# Minibinder design against a Clostridium imm11 family protein

The target is an imm11 family protein from Clostridium, or possibly one domain of it.

Target sequence: MKVWELDSDANNYDNVTLSNESDWDKLMAYGFHGKSIKDTWMPFCVEEIESIRKGDNPGFFGSSPVFSRKAVKVLKKYLDNNTEILPLMYRKKNHFSKEEYFVINVINLIDCIDYERAEVKRFKNSDEILRFIKYAFKSEVIKNEHIFKIPELKGRVFVSEEFRQRVMDKDLKGFKFELVWDSQLK

Starting binder: MKFNLGDLTDSKVFIFVKVTLYYYERSSNVKLALKLLKIIQNNYKGDDEDAKIVKKLIKKIIKKLEKKGGDKEEIIKILKEILKEFEDD

Computed backbone of the complex, before any changes:
Amino acid sequence: MKVWELDSDANNYDNVTLSNESDWDKLMAYGFHGKSIKDTWMPFCVEEIESIRKGDNPGFFGSSPVFSRKAVKVLKKYLDNNTEILPLMYRKKNHFSKEEYFVINVINLIDCIDYERAEVKRFKNSDEILRFIKYAFKSEVIKNEHIFKIPELKGRVFVSEEFRQRVMDKDLKGFKFELVWDSQLK
Amino acid sequence: MKFNLGDLTDSKVFIFVKVTLYYYERSSNVKLALKLLKIIQNNYKGDDEDAKIVKKLIKKIIKKLEKKGGDKEEIIKILKEILKEFEDD
Repeated sequence: MKVWELDSDANNYDNVTLSNESDWDKLMAYGFHGKSIKDTWMPFCVEEIESIRKGDNPGFFGSSPVFSRKAVKVLKKYLDNNTEILPLMYRKKNHFSKEEYFVINVINLIDCIDYERAEVKRFKNSDEILRFIKYAFKSEVIKNEHIFKIPELKGRVFVSEEFRQRVMDKDLKGFKFELVWDSQLK
Repeated sequence: MKFNLGDLTDSKVFIFVKVTLYYYERSSNVKLALKLLKIIQNNYKGDDEDAKIVKKLIKKIIKKLEKKGGDKEEIIKILKEILKEFEDD
């Protein structure tokens, strides 16, 4: 069993930012900490930072992925019931659309870290985890999970090998996967 | 639902600095960097020795960004220095 950290291929594909700097307070206040926010969501206006190459997972805030309409459609079976698909107001030149890009709010928050084998680094002044030195997961807890967050690092998104293979098989662009754990390696 | 930013914990400050670094490296957007750093300055209430160091470095960046002559590489270096202040060694 493999667990991958989901990220953007931010150096090779387009990234987006908020068009209105005043919206950063509101975006940060949502937090994206595994809780439902769909009932209060207001689409933010976003635009590209650079024009490198159009992708299906542009770099954004970092606590929540942004998927293209194509990616949402292709990955729907993994996203349903595990995420909220929240529209953005995408602006490019003379074009505005709520149908191009979506924030993927992962609400599937799973307590699945094997602390007997995991190693962490914490903040100096709190018990909060800054990063994992070594990831370890409880296989039985996550065996049927395809996209999820962990309580220890709510800004990170983890995916299954099946999710990763779907991205590759359907030729989605702009995704980056880091292997963080393999249950067969020890 | 009301959007409440509240007092910033160490982890929220760490995230805001990472976001500032991310966009500043890619765009050199001084206005955005100032906005994000001023949010930290106004809402980070920590008073311990490490928090005082972080606040001093944030104030230094804000001053450099407000004055013409701030070097992009120098600003990036200080942002990375702030991130290191949150680590245990």

All structures and binding effects here are model predictions, and experiments might show otherwise.

## The first helix and its neighbours

The first variant makes R26K in binder helix 1, where arginine grazes target A10, N11, N15, I49 and E50, and D89T in the tail, where aspartate forms a salt bridge with target K121. Predicted interaction with the target is essentially unaffected, so the starting design remains the incumbent. The binder sits differently, with its K26 pairing with target E47 and T89 holding nothing. One salt bridge may offset the other.

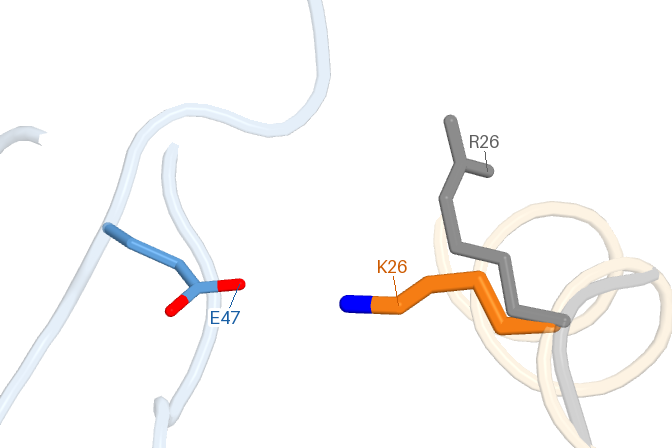
R26K near target E47, with the old binder laid onto the new pose, the old side chain gray, the new one orange and target residues blue. The close-ups each come from a single predicted structure, whose polar contacts are dashed; a bond that most other predictions lack is treated as absent in the text.

Next come D10N, Y23F, L32Y and K35V. Binder D10 skims target F123 and N125, while Y23 hydrogen-bonds to the V16 backbone and rests on T17, W24 and I49. In helix 2, L32 meets target W24 and E21, and K35 pairs with D25. We'd expect binding to be far weaker than the incumbent's. No reliable pose emerges, so the loss of the tyrosine hydroxyl and of the salt bridge are only suspects.

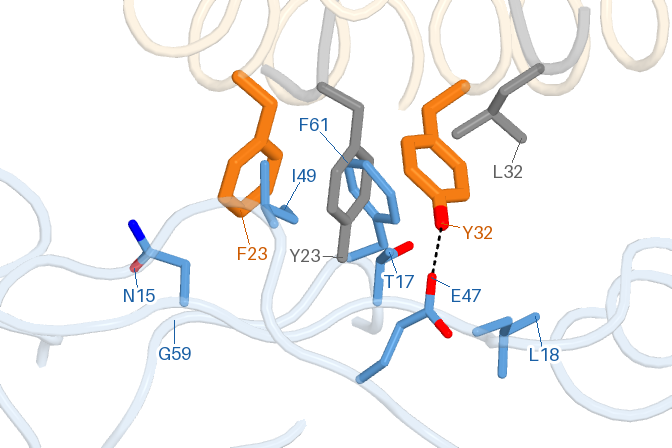
Y23F and L32Y among target residues including T17, I49 and F61.

Another variant combines N4W, T9K, S11L and D50W. Binder N4 and T9 brush target A29 and E128, S11 lies against F123 and hydrogen-bonds to E128, and D50 pairs with K124. The complex is predicted to form much less readily. The placement is too uncertain to interpret, though two new tryptophans could be hard to accommodate.

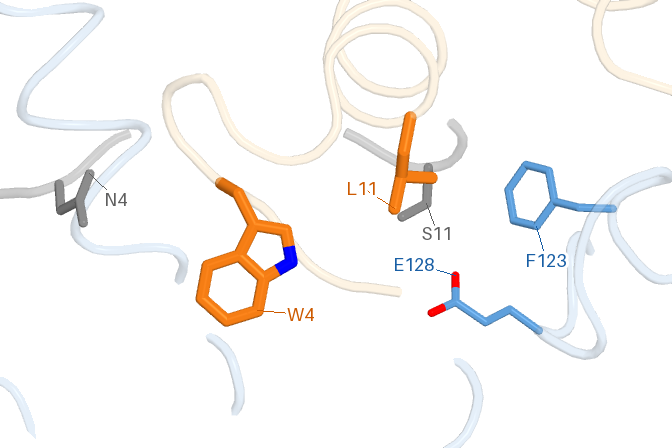
S11L and N4W, with target F123 and E128.

Y23F returns alongside R26F, E85P and F86Y. Besides the two helix 1 sites already described, these alter binder E85 and F86 in helix 4, which both hydrogen-bond to target K124, with F86 also covering F123. The binder is expected to bind far less tightly. Again there is no trustworthy pose. The hydroxyl is missing once more, but proline could also distort the helix end.

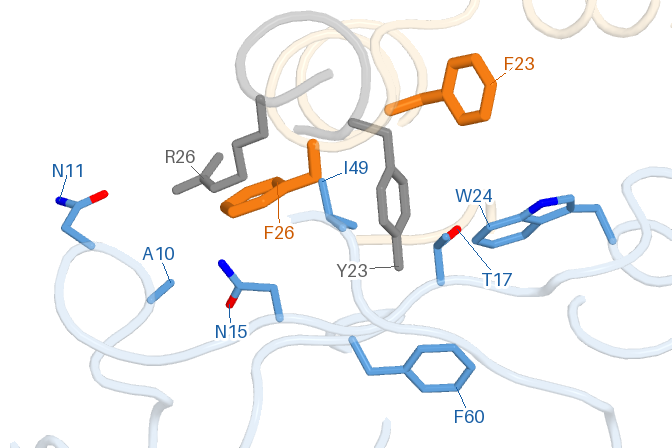
R26F and Y23F laid onto the earlier design's pose, near target A10, N11, T17 and W24.

## The hydrophobic contacts around target F123 and W24

F14Y, K31P, L36I and D89E change binder residues that touch, respectively, target F123 and L130, E21, W24 and K121. Modelled interaction is about the same, and the incumbent stays. The first three replacements keep their partners, while E89 loses the salt bridge and binder D88 gains a backbone hydrogen bond to target K124. These nonpolar contacts seem to tolerate modest changes of shape.

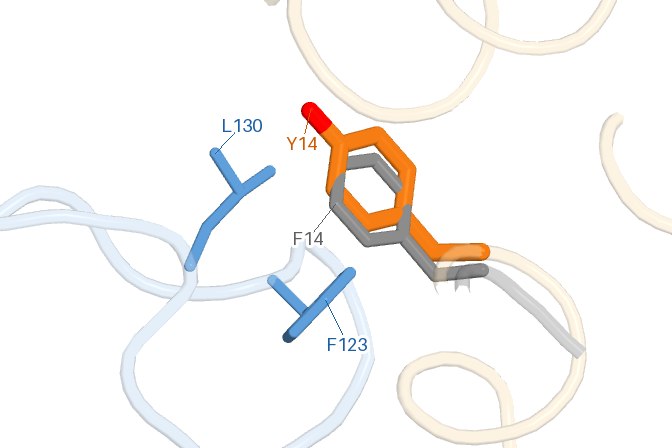
F14Y beside target F123 and L130.

The next variant carries F16I, L32F, L36I and E87S. Binder F16 rests on target M28, both leucines on W24, and E87 on K121 and L130. We'd expect weaker binding than the incumbent's. I16 and I36 keep their contacts and F32 reaches target F61, but S87 is barely in range. The hydrogen bond from 32 to target E21 goes, and binder Y23 loses both V16 and W24, perhaps crowded by the new ring.

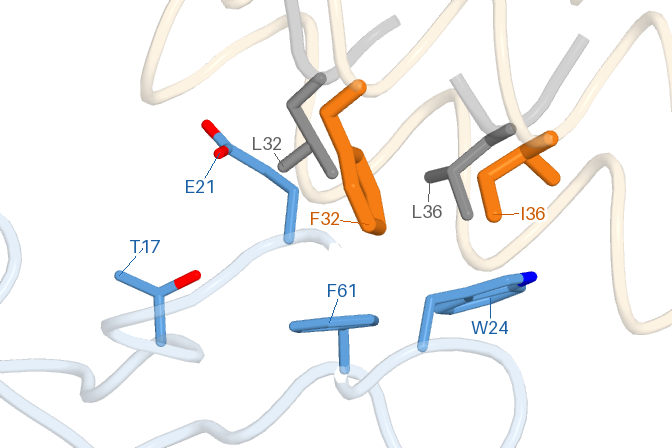
L32F and L36I, with target T17, E21, W24 and F61.

S11L is now joined by V19Q, S27A and L32I. Binder V19 nestles against target W24, M28 and F61, and S27 just reaches I49. The complex should form less readily, according to the prediction. L11 cannot hydrogen-bond to target E128, A27 settles on I49, and I32 touches T17 and W24. Q19 retains only F61, while binder Y22 loses its bond to target N15 and Y23 leaves W24. An amide probably suits this greasy patch poorly.

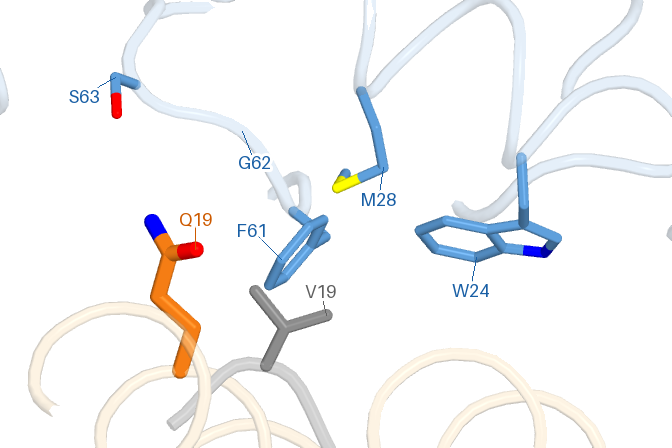
V19Q with target W24, M28 and F61.

F3V, S11K, D48G and E85Q follow. Binder F3 lies across target K26, A29 and Y30, and D48 is at the edge of N125, while S11 and E85 hold their bonds to E128 and K124. The binder is expected to bind about as tightly, so nothing is kept. V3 shifts to target D25 and K26, K11 lies along F123 and E128, and positions 48 and 85 largely let go. New contacts from binder K18 and K35 may compensate.

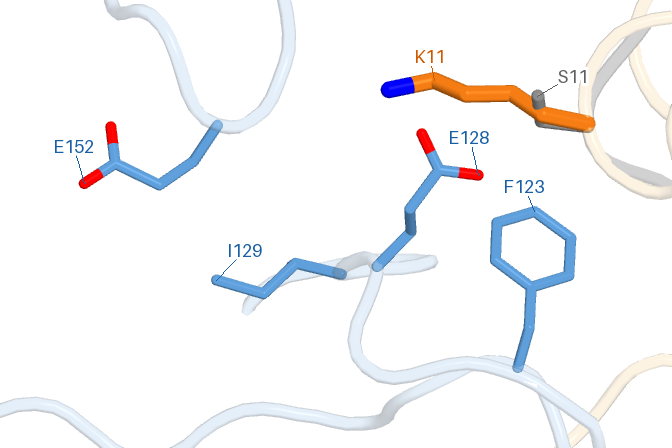
S11K near target F123 and E128.

## The loops and acidic tail

In the variant with N29H, D48E, E85A and D89N, binder N29 starts with only a glancing contact to target E21, and the three acids lie by N125, K124 and K121. Predicted interaction is little changed, and the incumbent holds. In an altered pose, H29 hydrogen-bonds to target E21 and E48 pairs with R131, while A85 and N89 disengage. Gains and losses plausibly cancel.

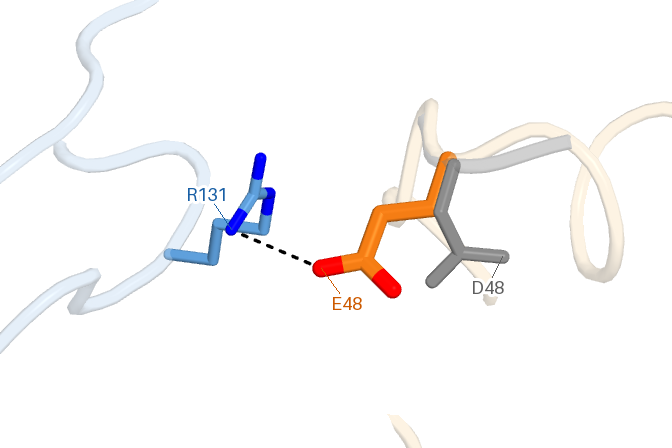
D48E and target R131, with the old binder laid onto the new pose.

I15P and I39A come with D88V and D89I. The binder's isoleucines graze target F61 and D25, D88 lies loosely by K121 and K124, and D89 pairs with K121. We'd expect binding to fall below the incumbent's. The pose changes, and of the four only P15 holds a contact, with target A10. Removing two acids beside lysines may hurt, as may a proline within helix 1.

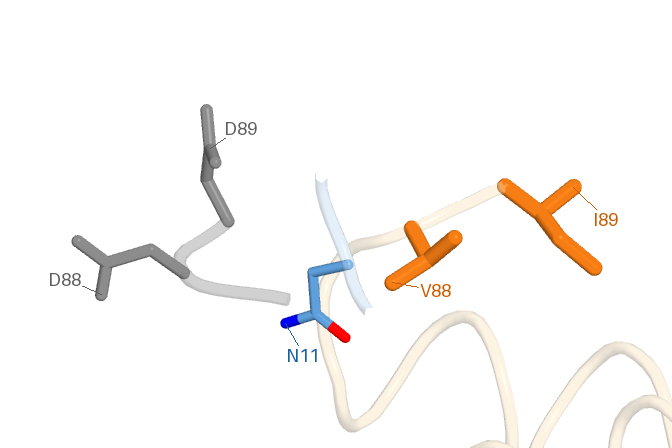
D88V and D89I with target N11, the old binder laid onto the new pose.

R26Q and D48L replace two lightly engaged binder residues, near target A10 and N125 respectively. The modelled complex forms about as readily, and neither mutation is kept. The binder moves, leaving Q26 without a lasting partner and L48 skimming target R131. Neither original side chain appears essential.

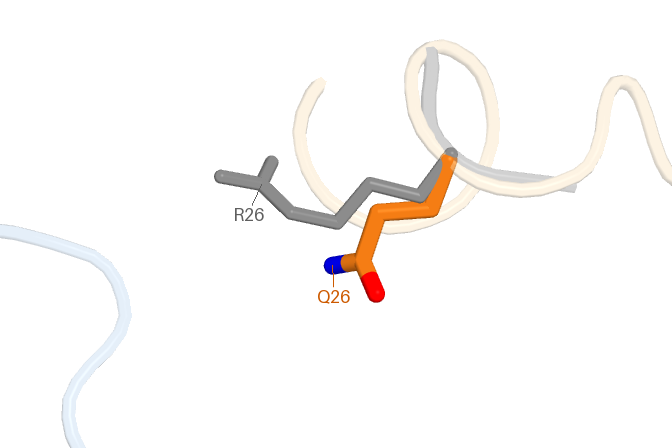
R26Q, with the old binder laid onto the new pose and no target residue close enough to draw.

N42E alters a helix 2 residue with no stable target contact, and D88E lengthens the tail acid that brushes target K121 and K124. The binder is expected to bind much more tightly, and this variant becomes the incumbent. E88 lies against target K121 and R122, hydrogen-bonding to the R122 backbone through both its main chain and its side chain. Binder D89 adds a backbone bond to K121, and K18 meets F61. The extra methylene probably lets the tail pair with this target strand. E42 still touches nothing steadily, though the two mutations are not tested apart.

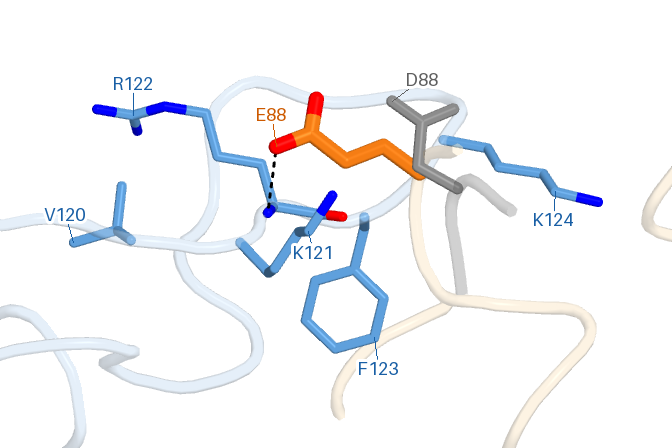
D88E beside target residues V120 to K124.

## Polar contacts around target F60 and F61

K18Q, Y23F, L32V and E88D are made on the new incumbent. Here binder K18 touches target F61 near the like-charged R156, Y23 bonds to the V16 and F61 backbones, L32 contacts E21 and W24, and E88 grips R122. Predicted interaction is strongly disfavoured. Q18 is nearly detached, F23 only rests on target I49 and F60, V32 keeps W24 alone, and D88 trades R122 for a backbone bond to K121. Losing backbone hydrogen bonds at two separate sites is a likely cause.

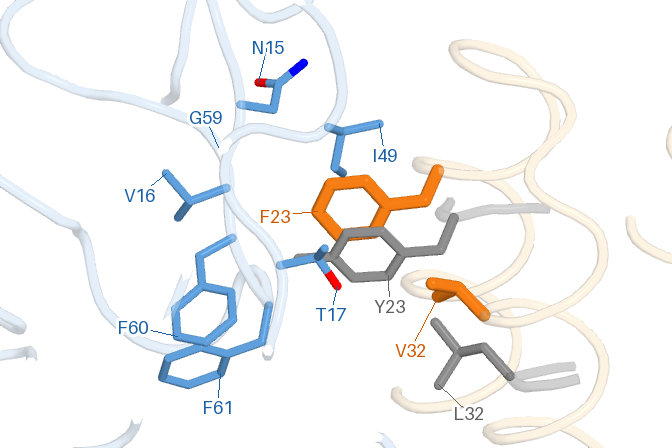
Y23F and L32V, with target residues including V16, I49, F60 and F61.

K18E reverses the charge facing target R156, together with Y22F, K31R and I39M. Binder Y22 bonds to target N15 and touches F61, K31 leans on E21, and I39 on D25. We'd expect stronger binding than the incumbent's, and all four are carried forward. E18 and R31 form salt bridges with target R156 and E21. F22 settles on A10, N15 and G59, M39 spans W24 and D25, and binder Y23 switches one backbone bond from F61 to F60. Turning repulsion into attraction probably helps, though no mutation is isolated.

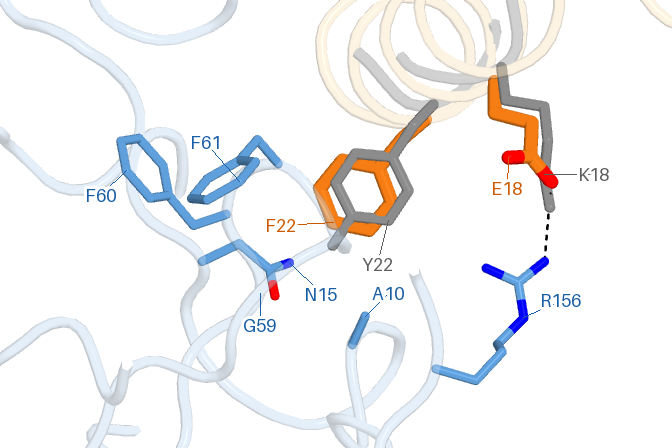
Y22F and K18E, with target A10, N15, G59 and R156.

D10N, Y23Q, D50P and E85N are then applied. Binder D10 only skims target F123 and N125, and Y23 bonds to the V16 and F60 backbones. D50 and E85 both pair with K124, and D50 also bonds to N125. The complex is predicted to form more readily, making this the incumbent. Q23 keeps both backbone bonds and adds one to target T17. N10 stays peripheral, while P50 and N85 remain on K124 without salt bridges. Since glutamine is accepted and every Y23F variant fares far worse, hydrogen bonding seems to matter more here than the ring, although other mutations always accompany the change.

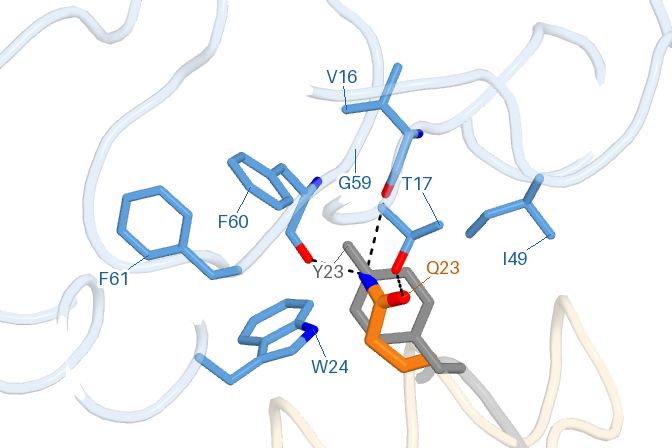
Y23Q with target residues including V16, T17, W24 and F60.

## What the target wants

That variant is the best overall, with a confidently modelled interface and predicted binding far stronger than the start's. It carries D10N, K18E, Y22F, Y23Q, K31R, I39M, N42E, D50P, E85N and D88E.

Final binder: MKFNLGDLTNSKVFIFVEVTLFQYERSSNVRLALKLLKMIQENYKGDDEPAKIVKKLIKKIIKKLEKKGGDKEEIIKILKEILKNFEED

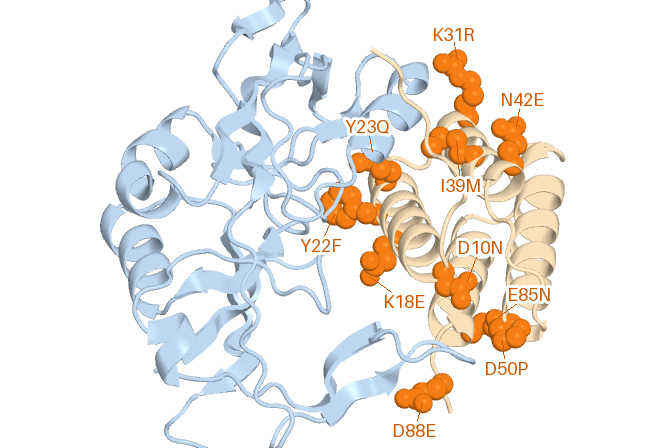
The whole final complex, with the target pale blue, the binder pale orange and side chains that differ from the start as orange spheres.

The predictions favor nonpolar binder residues at 16, 19, 32 and 36 over the target patch formed by W24, M28 and F61. They retain aromatics at 14 and 86 against target F123, and accept phenylalanine at 22 by A10 and G59.

Around these, they favor a side chain at binder 23 that can hydrogen-bond to the target's V16 and F60 backbones, and glutamate at 88 along R122. An acid at 18 complements target R156, and arginine at 31 complements E21. Salt bridges to target K124 appear dispensable.

With the caution that mutations always come in groups, the predictions argue against phenylalanine at binder 23, a polar residue at 19, aromatic bulk at 32, and a shorter or nonpolar side chain at 88.